Shaping a minibinder against a bacterial HPt domain

The surface this binder covers is a mostly helical patch on a bacterial histidine-containing phosphotransfer (HPt) domain-containing protein, where hydrophobic side chains lie among charged and polar ones. The binder has 65 residues and meets the patch with two helices joined by a loop.

Target sequence: MTLDDLIAFGANVDEGLSRCMNNETFYLRLVESLKGEKGFESLQTAIAAGDLDAAFEAAHALKGVLGNLSITPLYEPVSEITELLRVKQDANYPALVDAIMLKWNEFLAL

Starting binder sequence: MTVEELEAQVKQLEKVIRIQKELLERVRRQPGDEELVRELEEVLDQTKRRLDAAVEELKEARRRQ

Folding the sequences together gives this model.
Amino acid sequence: MTLDDLIAFGANVDEGLSRCMNNETFYLRLVESLKGEKGFESLQTAIAAGDLDAAFEAAHALKGVLGNLSITPLYEPVSEITELLRVKQDANYPALVDAIMLKWNEFLAL
Amino acid sequence: MTVEELEAQVKQLEKVIRIQKELLERVRRQPGDEELVRELEEVLDQTKRRLDAAVEELKEARRRQ
């Protein structure tokens, strides 16, 4: 992927670069390594099973790495579902996860 | 730089170091990315040296107040 791909996707690349000594190649390698993340599959599986505790653990871990890499379009919906799961609020969790997985598939195609 | 500006810089560098440590822990769980681990370790070391320098500059600025 390129830095322009991340900008078009909506990542806060200025923030992400600032955490990487403004080294573009290094930041891009870190973001590329995110493609190996299994937490999205774990979140999807947990919601399908109705296991809200496992879903929270997966979402909370994803929120951390997405925030640290400044991947805003994934961070925001994952942060939203994390807070809903934290208190086990009534929500359409399958629909929320479906939206997250669509954005994840867009990221994987960069 | 003023004392206030140096204090803000130190806090920001501490935040960046925390983020880099979290990223390093994550990358270490992915066998086969040893080059990325090494690069992140080097970046973390560079950031720590910048923090050390900023802390020393802050101490100097406080002595002159």
């Amino acid at each position: 992927m390129t830095l322009d791909d991340l900008i078009a996707f909506g990542a806060n690349v200025d923030e992400g670069l600032s955490r990487c000594m403004n080294n573009e190649t290094f930041y891009l390698r870190l973001v590329e390594s995110l493609k190996g993340e299994k937490g999205f599959e774990s979140l999807q599986t947990a919601i399908a099973a109705g296991d809200l505790d496992a879903a929270f653990e997966a979402a909370h871990a994803l929120k951390g790495v997405l925030g640290n890499l400044s991947i805003t379009p994934l961070y925001e919906p994952v942060s939203e579902i994390t807070e809903l799961l934290r208190v086990k609020q009534d929500a359409n969790y399958p629909a929320l996860v479906d939206a997250i997985m669509l954005k994840w598939n867009e990221f994987l195609a960069l | 730089m003023t004392v206030e500006e140096l204090e803000a810089q130190v806090k920001q560098l501490e935040k960046v170091i925390r983020i880099q440590k979290e990223l390093l822990e994550r990358v270490r769980r992915q066998p086969g990315d040893e080059e990325l681990v090494r690069e992140l370790e080097e970046v973390l070391d560079q950031t720590k040296r910048r923090l050390d320098a900023a802390v020393e500059e802050l101490k100097e600025a406080r002595r002159r107040q």

Every structure and binding effect described here is computed, and none is measured in a laboratory. Each variant is compared with the parent sequence, the best design up to that point. Swaps always refer to binder positions.

Q: What does V43Y do in the binder's second helix?

A: Predicted affinity decreases, and Val43 stays. Valine rests against the target's Phe26. Tyrosine keeps that contact, reaches the target's Met21 and hydrogen-bonds to its Asn23. These additions do not explain the loss, though the ring may be awkwardly large here.

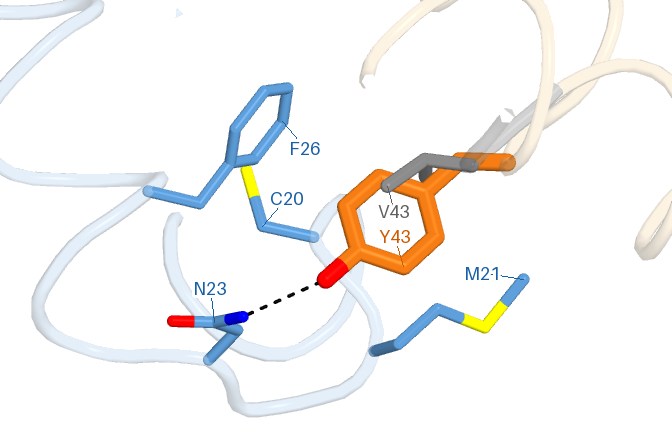
V43Y beside target Cys20, Met21, Asn23 and Phe26, with the old side chain gray, the new one orange and the target blue. Each close-up shows one of several predicted models, with close polar atoms joined by dashes; the discussion ignores those that don't recur across predictions.

Q: How does I19Y/R26K/E39Q fare?

A: The modelled interface deteriorates sharply, and the swaps are dropped. In the parent sequence, Ile19 lies against target Arg19 and Asn68, while binder Arg26 and Glu39 form salt bridges with target Glu37 and Arg29, respectively. The variant cannot be placed reliably on the target, so its contacts are unknown and no single swap can be blamed.

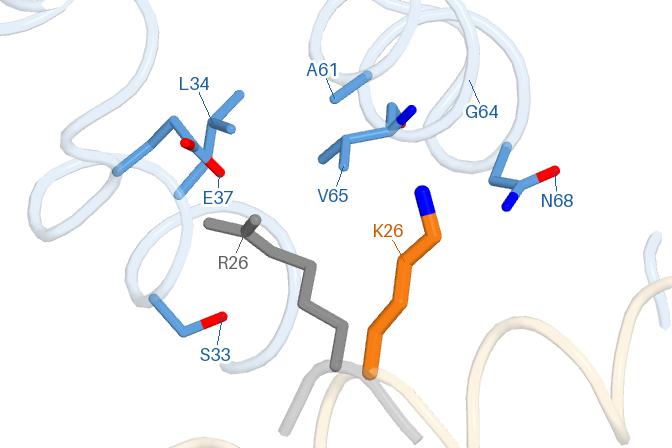
R26K with nearby target residues, including Ser33, Glu37, Val65 and Asn68.

Q: What happens with R26W, in the first helix?

A: Predicted affinity increases, and this variant becomes the parent sequence. Arginine pairs with the target's Glu37 and touches its Val65. Tryptophan trades the salt bridge for a hydrogen bond to Glu37 and spreads across target Ser33, Leu34, Val65 and Leu69. Its broad ring probably suits this site by covering hydrophobic surface while still offering the acid an NH donor.

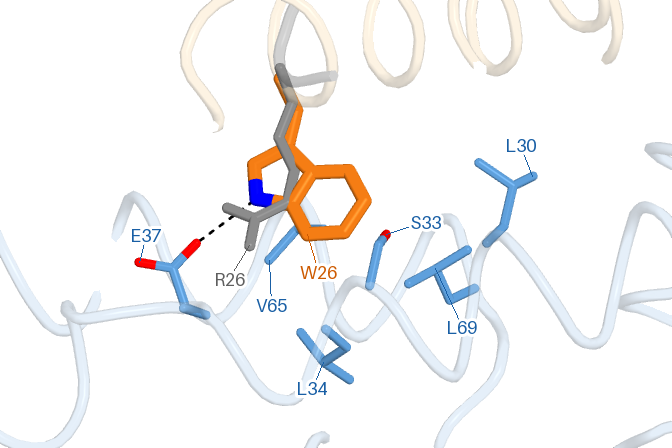
R26W among target Leu30, Ser33, Leu34, Glu37, Val65 and Leu69.

Q: What comes of Q20L/E22D/L40I?

A: Predicted affinity is about the same, so the parent sequence stands. Binder Leu20 replaces glutamine's hydrogen bond to the backbone of target Arg19 with packing against target Phe26. The shorter Asp22 only grazes target Asn68, to which glutamate hydrogen-bonds. Binder Ile40 keeps target Phe26 and adds Leu30, while binder Leu36 loses Phe26. Gains and losses may cancel.

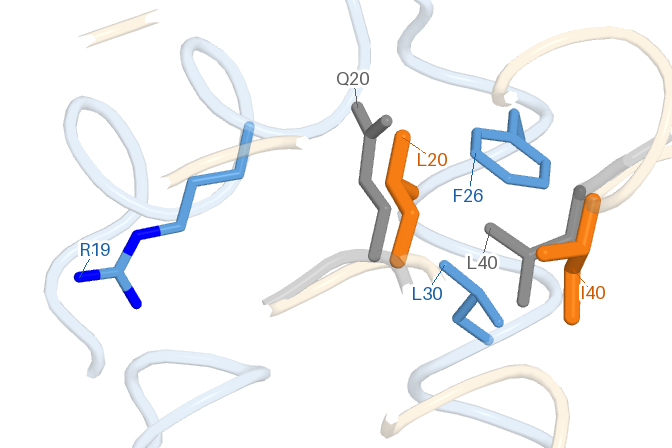
L40I and Q20L near target Arg19, Phe26 and Leu30.

Q: Where does V16I/E39M/L40A lead?

A: The modelled interface improves, and all three swaps enter the parent sequence. Binder Ile16 lies against target Arg19, as valine does. Met39 gives up glutamate's salt bridge with target Arg29 and packs against target Thr25 and Phe26. Ala40 still touches that phenylalanine, and binder Thr47 now meets target Met21. A flexible nonpolar chain beside a small one may fit better around the ring, but the credit belongs to the set.

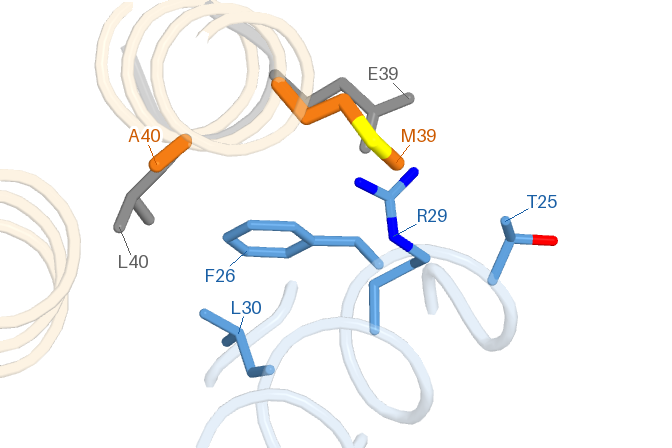
E39M and L40A beside target Thr25, Phe26, Arg29 and Leu30.

Q: What is the effect of I19T/D33W/T47F?

A: Predicted affinity decreases steeply, and the variant is set aside. The swaps make binder position 19 smaller and more polar against target Arg19 and Asn68, remove the loop aspartate that pairs with target Arg29, and put a bulky ring where threonine meets target Met21. Any could matter, but no dependable model of the complex emerges to tell them apart.

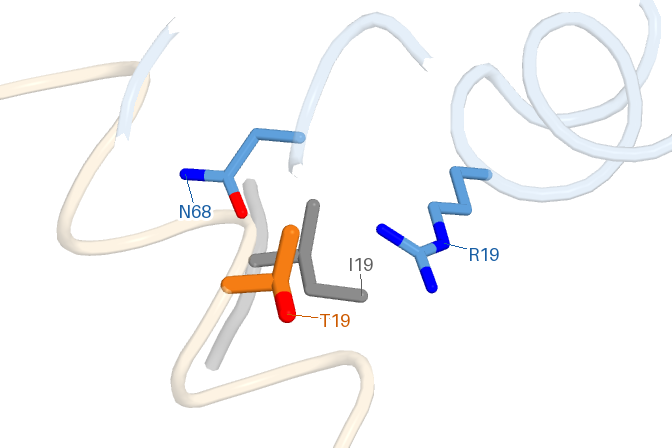
I19T near target Arg19 and Asn68.

Q: What about K15Y, in the first helix?

A: The modelled interface is essentially as good as before, and Lys15 stays. Lysine puts a positive charge close to the target's Arg19, whereas tyrosine hydrogen-bonds to it. That sounds favorable, but water may already screen the repulsion and compete for the new bond.

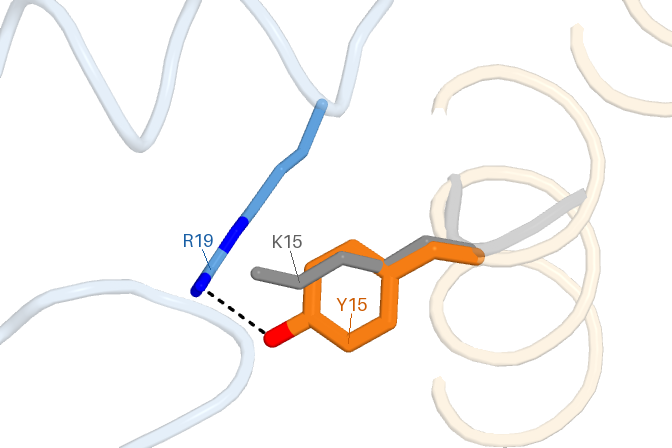
K15Y next to target Arg19.

Q: How does Q12R/P31V/Q46A compare?

A: Predicted affinity holds about level, and nothing is carried forward. Binder position 12 has no lasting contact with either side chain. Val31 in the loop and Ala46 replace residues that also lack one, the first meeting target Ser33 and the second brushing target Met21. Binder Val43 gains target Cys20 and Met21. These additions seem to be worth little.

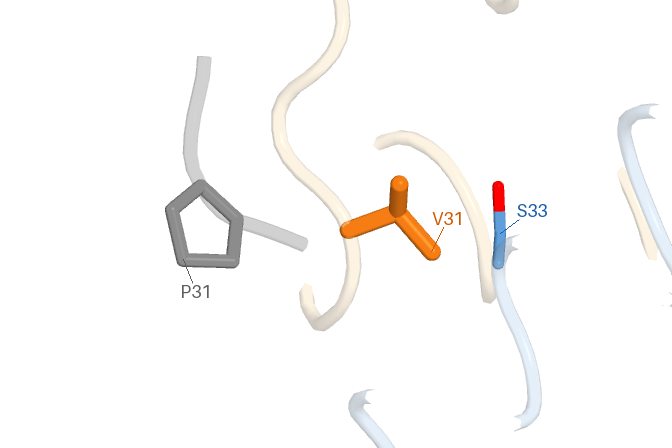
P31V near target Ser33, with the old binder laid onto the new pose.

Q: And Q12R on its own?

A: Again predicted affinity is roughly unchanged, and Gln12 remains. Neither glutamine nor arginine engages the target steadily from this first-helix position, so the added charge presumably has little to act on.

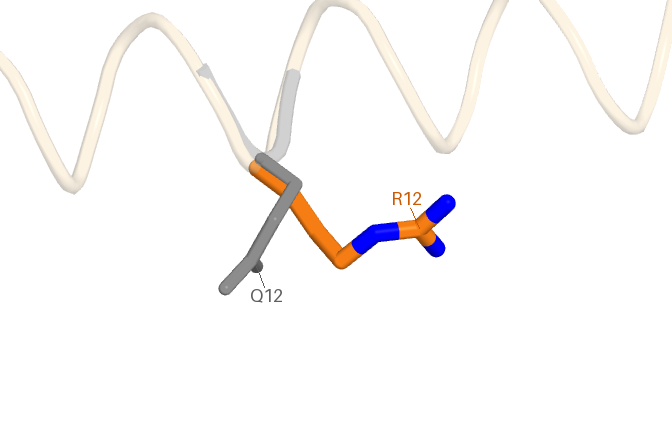
Q12R, with no target residue close enough to be drawn.

Q: What does Q30T do in the binder's loop?

A: The modelled interface neither improves nor deteriorates, so Gln30 is retained. Glutamine skims the target's Ser33, Gly36 and Glu37, and the shorter threonine skims only Ser33. Such light contacts probably contribute little.

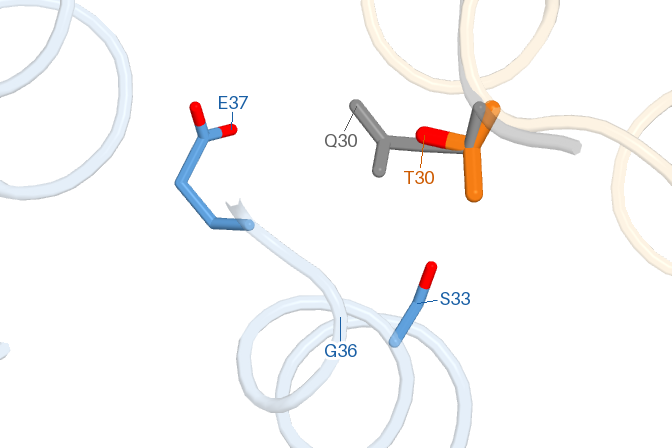
Q30T beside target Ser33, Gly36 and Glu37.

Q: What follows from W26L?

A: Predicted affinity decreases, and the binder keeps Trp26. Leucine holds on to target Val65 but loses Ser33, Leu34, Leu69 and the hydrogen bond to Glu37. Binder Val43 picks up target Cys20 and Met21 without making up the difference. Being hydrophobic is apparently not enough here, since leucine has neither the ring's breadth nor its donor.

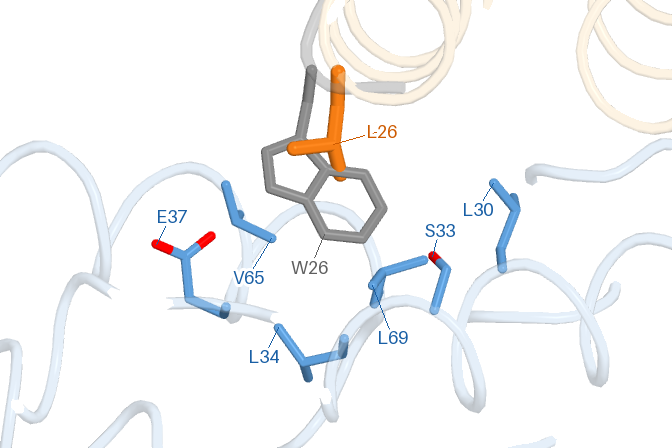
W26L among target Ser33, Leu34, Glu37, Val65 and Leu69.

Q: How does Q20D turn out?

A: The modelled interface deteriorates, so Gln20 stays. Glutamine hydrogen-bonds to the backbone of target Arg19, which aspartate hardly reaches. Binder Thr47 also loses target Met21, while binder Gln46 gains it and binder Val43 gains target Cys20. The earlier Leu20 variant lacks the same bond yet holds level, so the trouble may be a short, charged group that offers no packing in exchange.

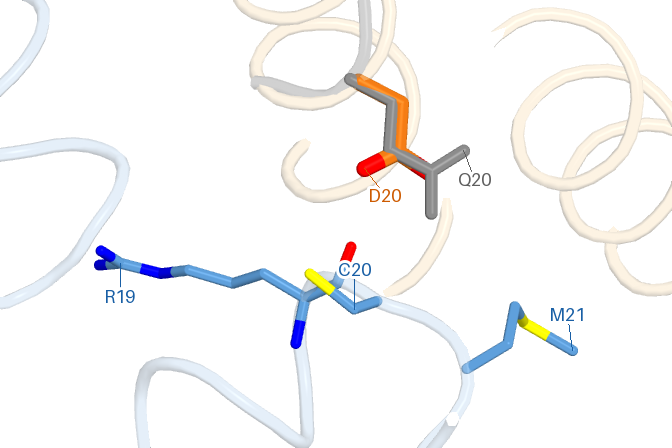
Q20D near target Arg19, Cys20 and Met21.

Q: What happens with W26Y/Q46K/T47A?

A: Predicted affinity changes little, and the parent sequence is kept. Tyrosine preserves the hydrogen bond to target Glu37 and packs against it and Val65, but loses Ser33, Leu34 and Leu69. Lys46 newly meets target Met21, and Ala47 retains threonine's contact with it. Binder Leu13 and Ile16 also reach Met21, and binder Leu23 reaches target Leu30. Another ring with a donor seems workable, though these gains may mask a cost.

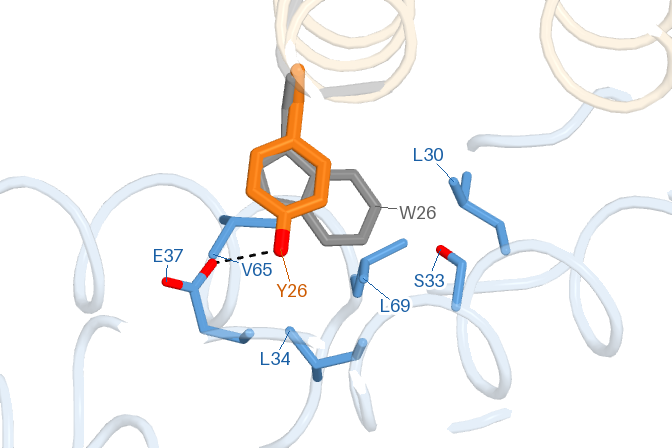
W26Y among target Ser33, Leu34, Glu37, Val65 and Leu69.

Q: What is the result of E22D/L23I/R50L?

A: The modelled interface is on a par with that of the parent sequence, which stands. Binder Asp22 loses the hydrogen bond to target Asn68, and Leu50 only brushes target Met21, where arginine packs. Ile23 keeps leucine's contacts with target Asn68 and Leu69 and adds Leu30, while binder Val43 gains target Cys20 and Met21. The shifts may offset one another, or each may be minor.

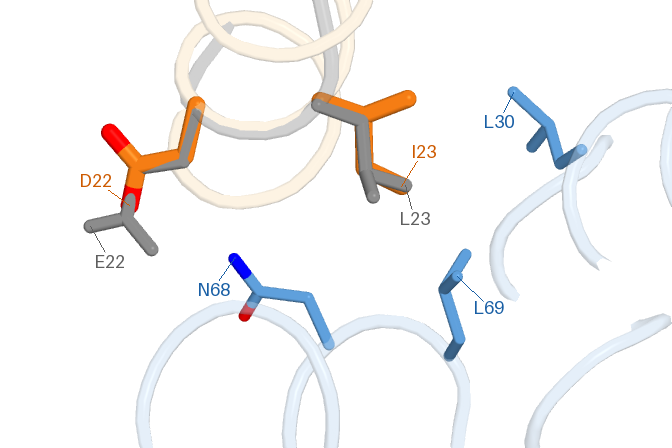
L23I and E22D beside target Leu30, Asn68 and Leu69.

Q: How does W26V/Q30K/M39V perform?

A: Predicted affinity decreases by a wide margin, and the swaps are discarded. Of tryptophan's target partners, Val26 retains only Val65. Binder Val39 keeps target Phe26 but loses Thr25. Lys30 does more than glutamine, packing against target Ser33 and hydrogen-bonding to its backbone. Given the W26L result, losing the ring is a likely cause, though the other swaps may contribute.

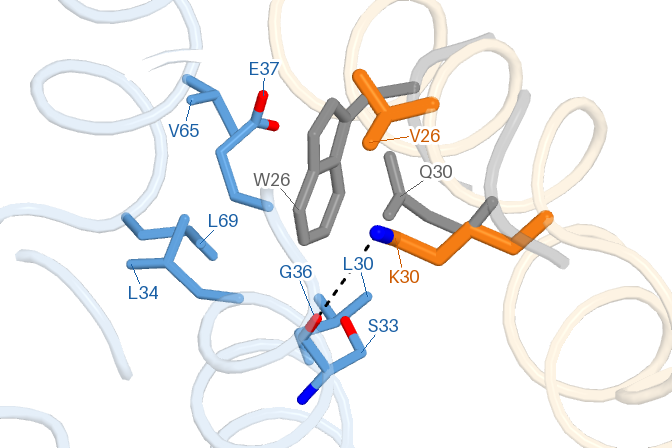
W26V and Q30K near target Ser33, Leu34, Glu37, Val65 and Leu69.

Q: What does E22L do in the first helix?

A: Predicted affinity stays much the same, and Glu22 remains. Leucine cannot make glutamate's hydrogen bond to the target's Asn68 and only grazes that residue. This single swap suggests that the bond is dispensable, in line with both Asp22 variants.

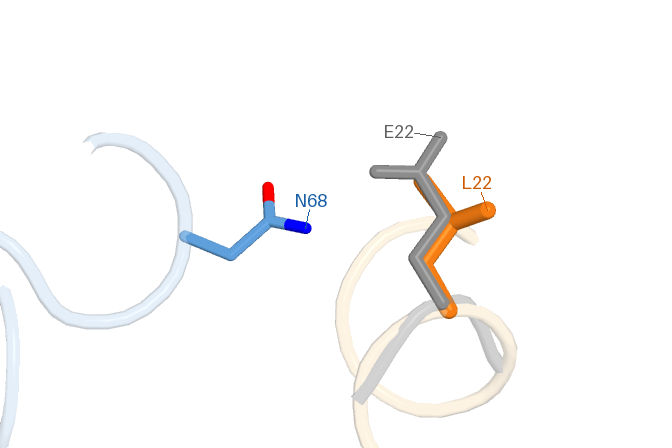
E22L next to target Asn68.

Q: What comes of I19V/E22D/R50H?

A: The modelled interface shows no clear change, and the variant is not adopted. Binder Val19 keeps isoleucine's contacts with target Arg19 and Asn68, His50 packs against target Met21 as arginine does, and Asp22 again loses the bond to Asn68. Binder Lys15 is no longer close to target Arg19. The preserved packing may be why these smaller side chains are tolerated.

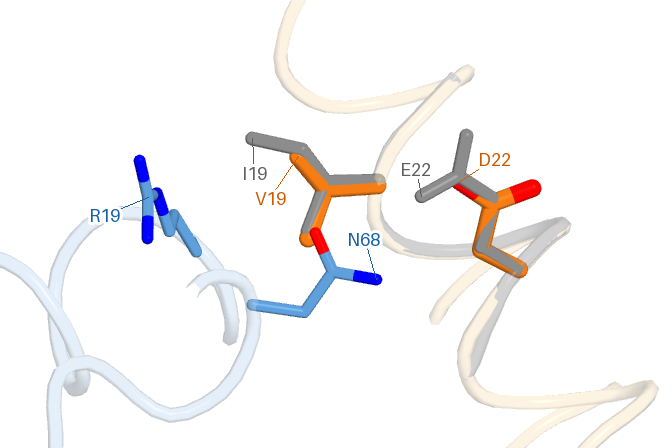
I19V and E22D near target Arg19 and Asn68.

Q: How does V27F, in the first helix, fare?

A: The modelled interface deteriorates, and Val27 is kept. Valine scarcely touches the target's Leu30, whereas phenylalanine packs against it, and binder Val43 gains target Met21. The contacts alone do not account for the decline. The large ring may strain the fit beside the binder's Trp26.

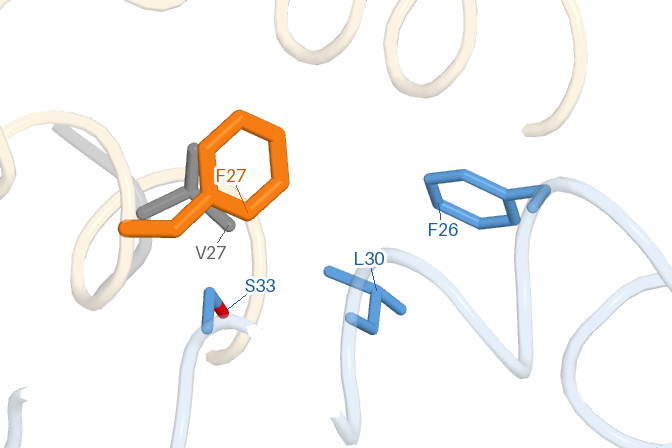
V27F beside target Phe26, Leu30 and Ser33.

Q: What does L23I do by itself?

A: Predicted affinity is about unchanged, so Leu23 stays. Both side chains lie against the target's Asn68 and Leu69. Isoleucine adds target Leu30, and binder Val43 gains target Cys20. Either shape of this medium-sized hydrophobic residue appears to serve.

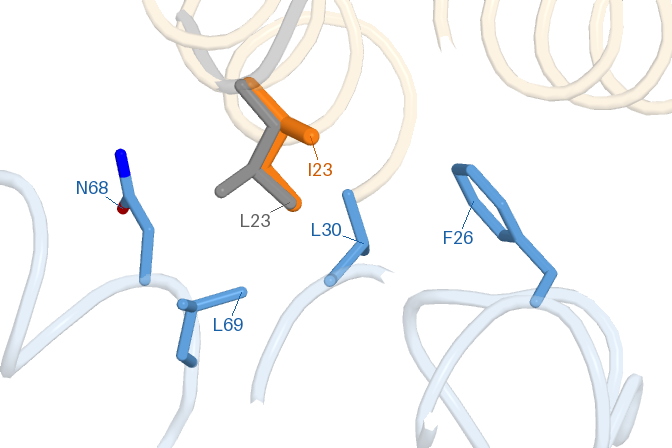
L23I among target Phe26, Leu30, Asn68 and Leu69.

The best design overall carries V16I/R26W/E39M/L40A. Its predicted affinity is far higher than that of the starting binder, and its interface is modelled with confidence.

Final binder sequence: MTVEELEAQVKQLEKIIRIQKELLEWVRRQPGDEELVRMAEEVLDQTKRRLDAAVEELKEARRRQ

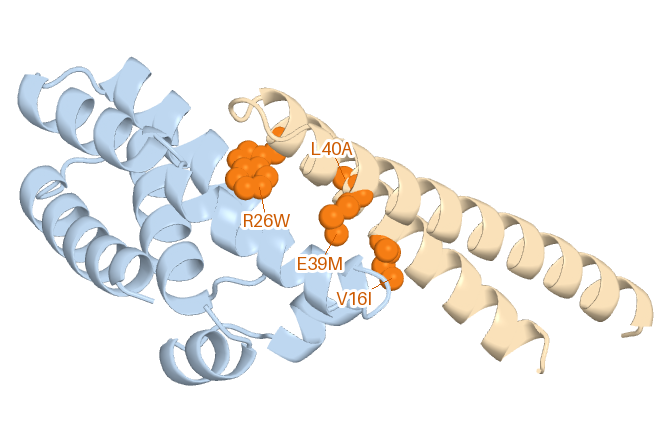
The whole final complex, with the target pale blue, the binder pale orange and the side chains that differ from the start as orange spheres.

Q: What does this target want from a binder?

A: The predictions most clearly favor a broad aromatic side chain with a hydrogen-bond donor at binder position 26, covering target Leu34, Val65 and Leu69 while bonding to Glu37. Tryptophan is best supported, and tyrosine holds level alongside other swaps. Medium-sized aliphatic residues at binder positions 16 and 19 suit the target's Arg19, and leucine or isoleucine at 23 suits its Asn68 and Leu69.

Around target Phe26, the models favor nonpolar packing from binder Leu36, Met39, Ala40 and Val43, although the benefit of Met39 and Ala40 is seen only together with Ile16. Binder Gln20 bonds to the backbone of target Arg19, Asp33 pairs with target Arg29, and Thr47 and Arg50 rest against target Met21. Binder positions 12, 15, 22 and 30 are largely indifferent to the single swaps tried.

The predictions argue against leucine or valine at binder position 26, aspartate at 20, and bulky rings at 27 or 43. Tyrosine and threonine at 19 are suspect, but appear only in combination with other swaps. Extra contacts alone do not reliably raise predicted affinity, which seems to depend more on side chains whose size and polarity match the site.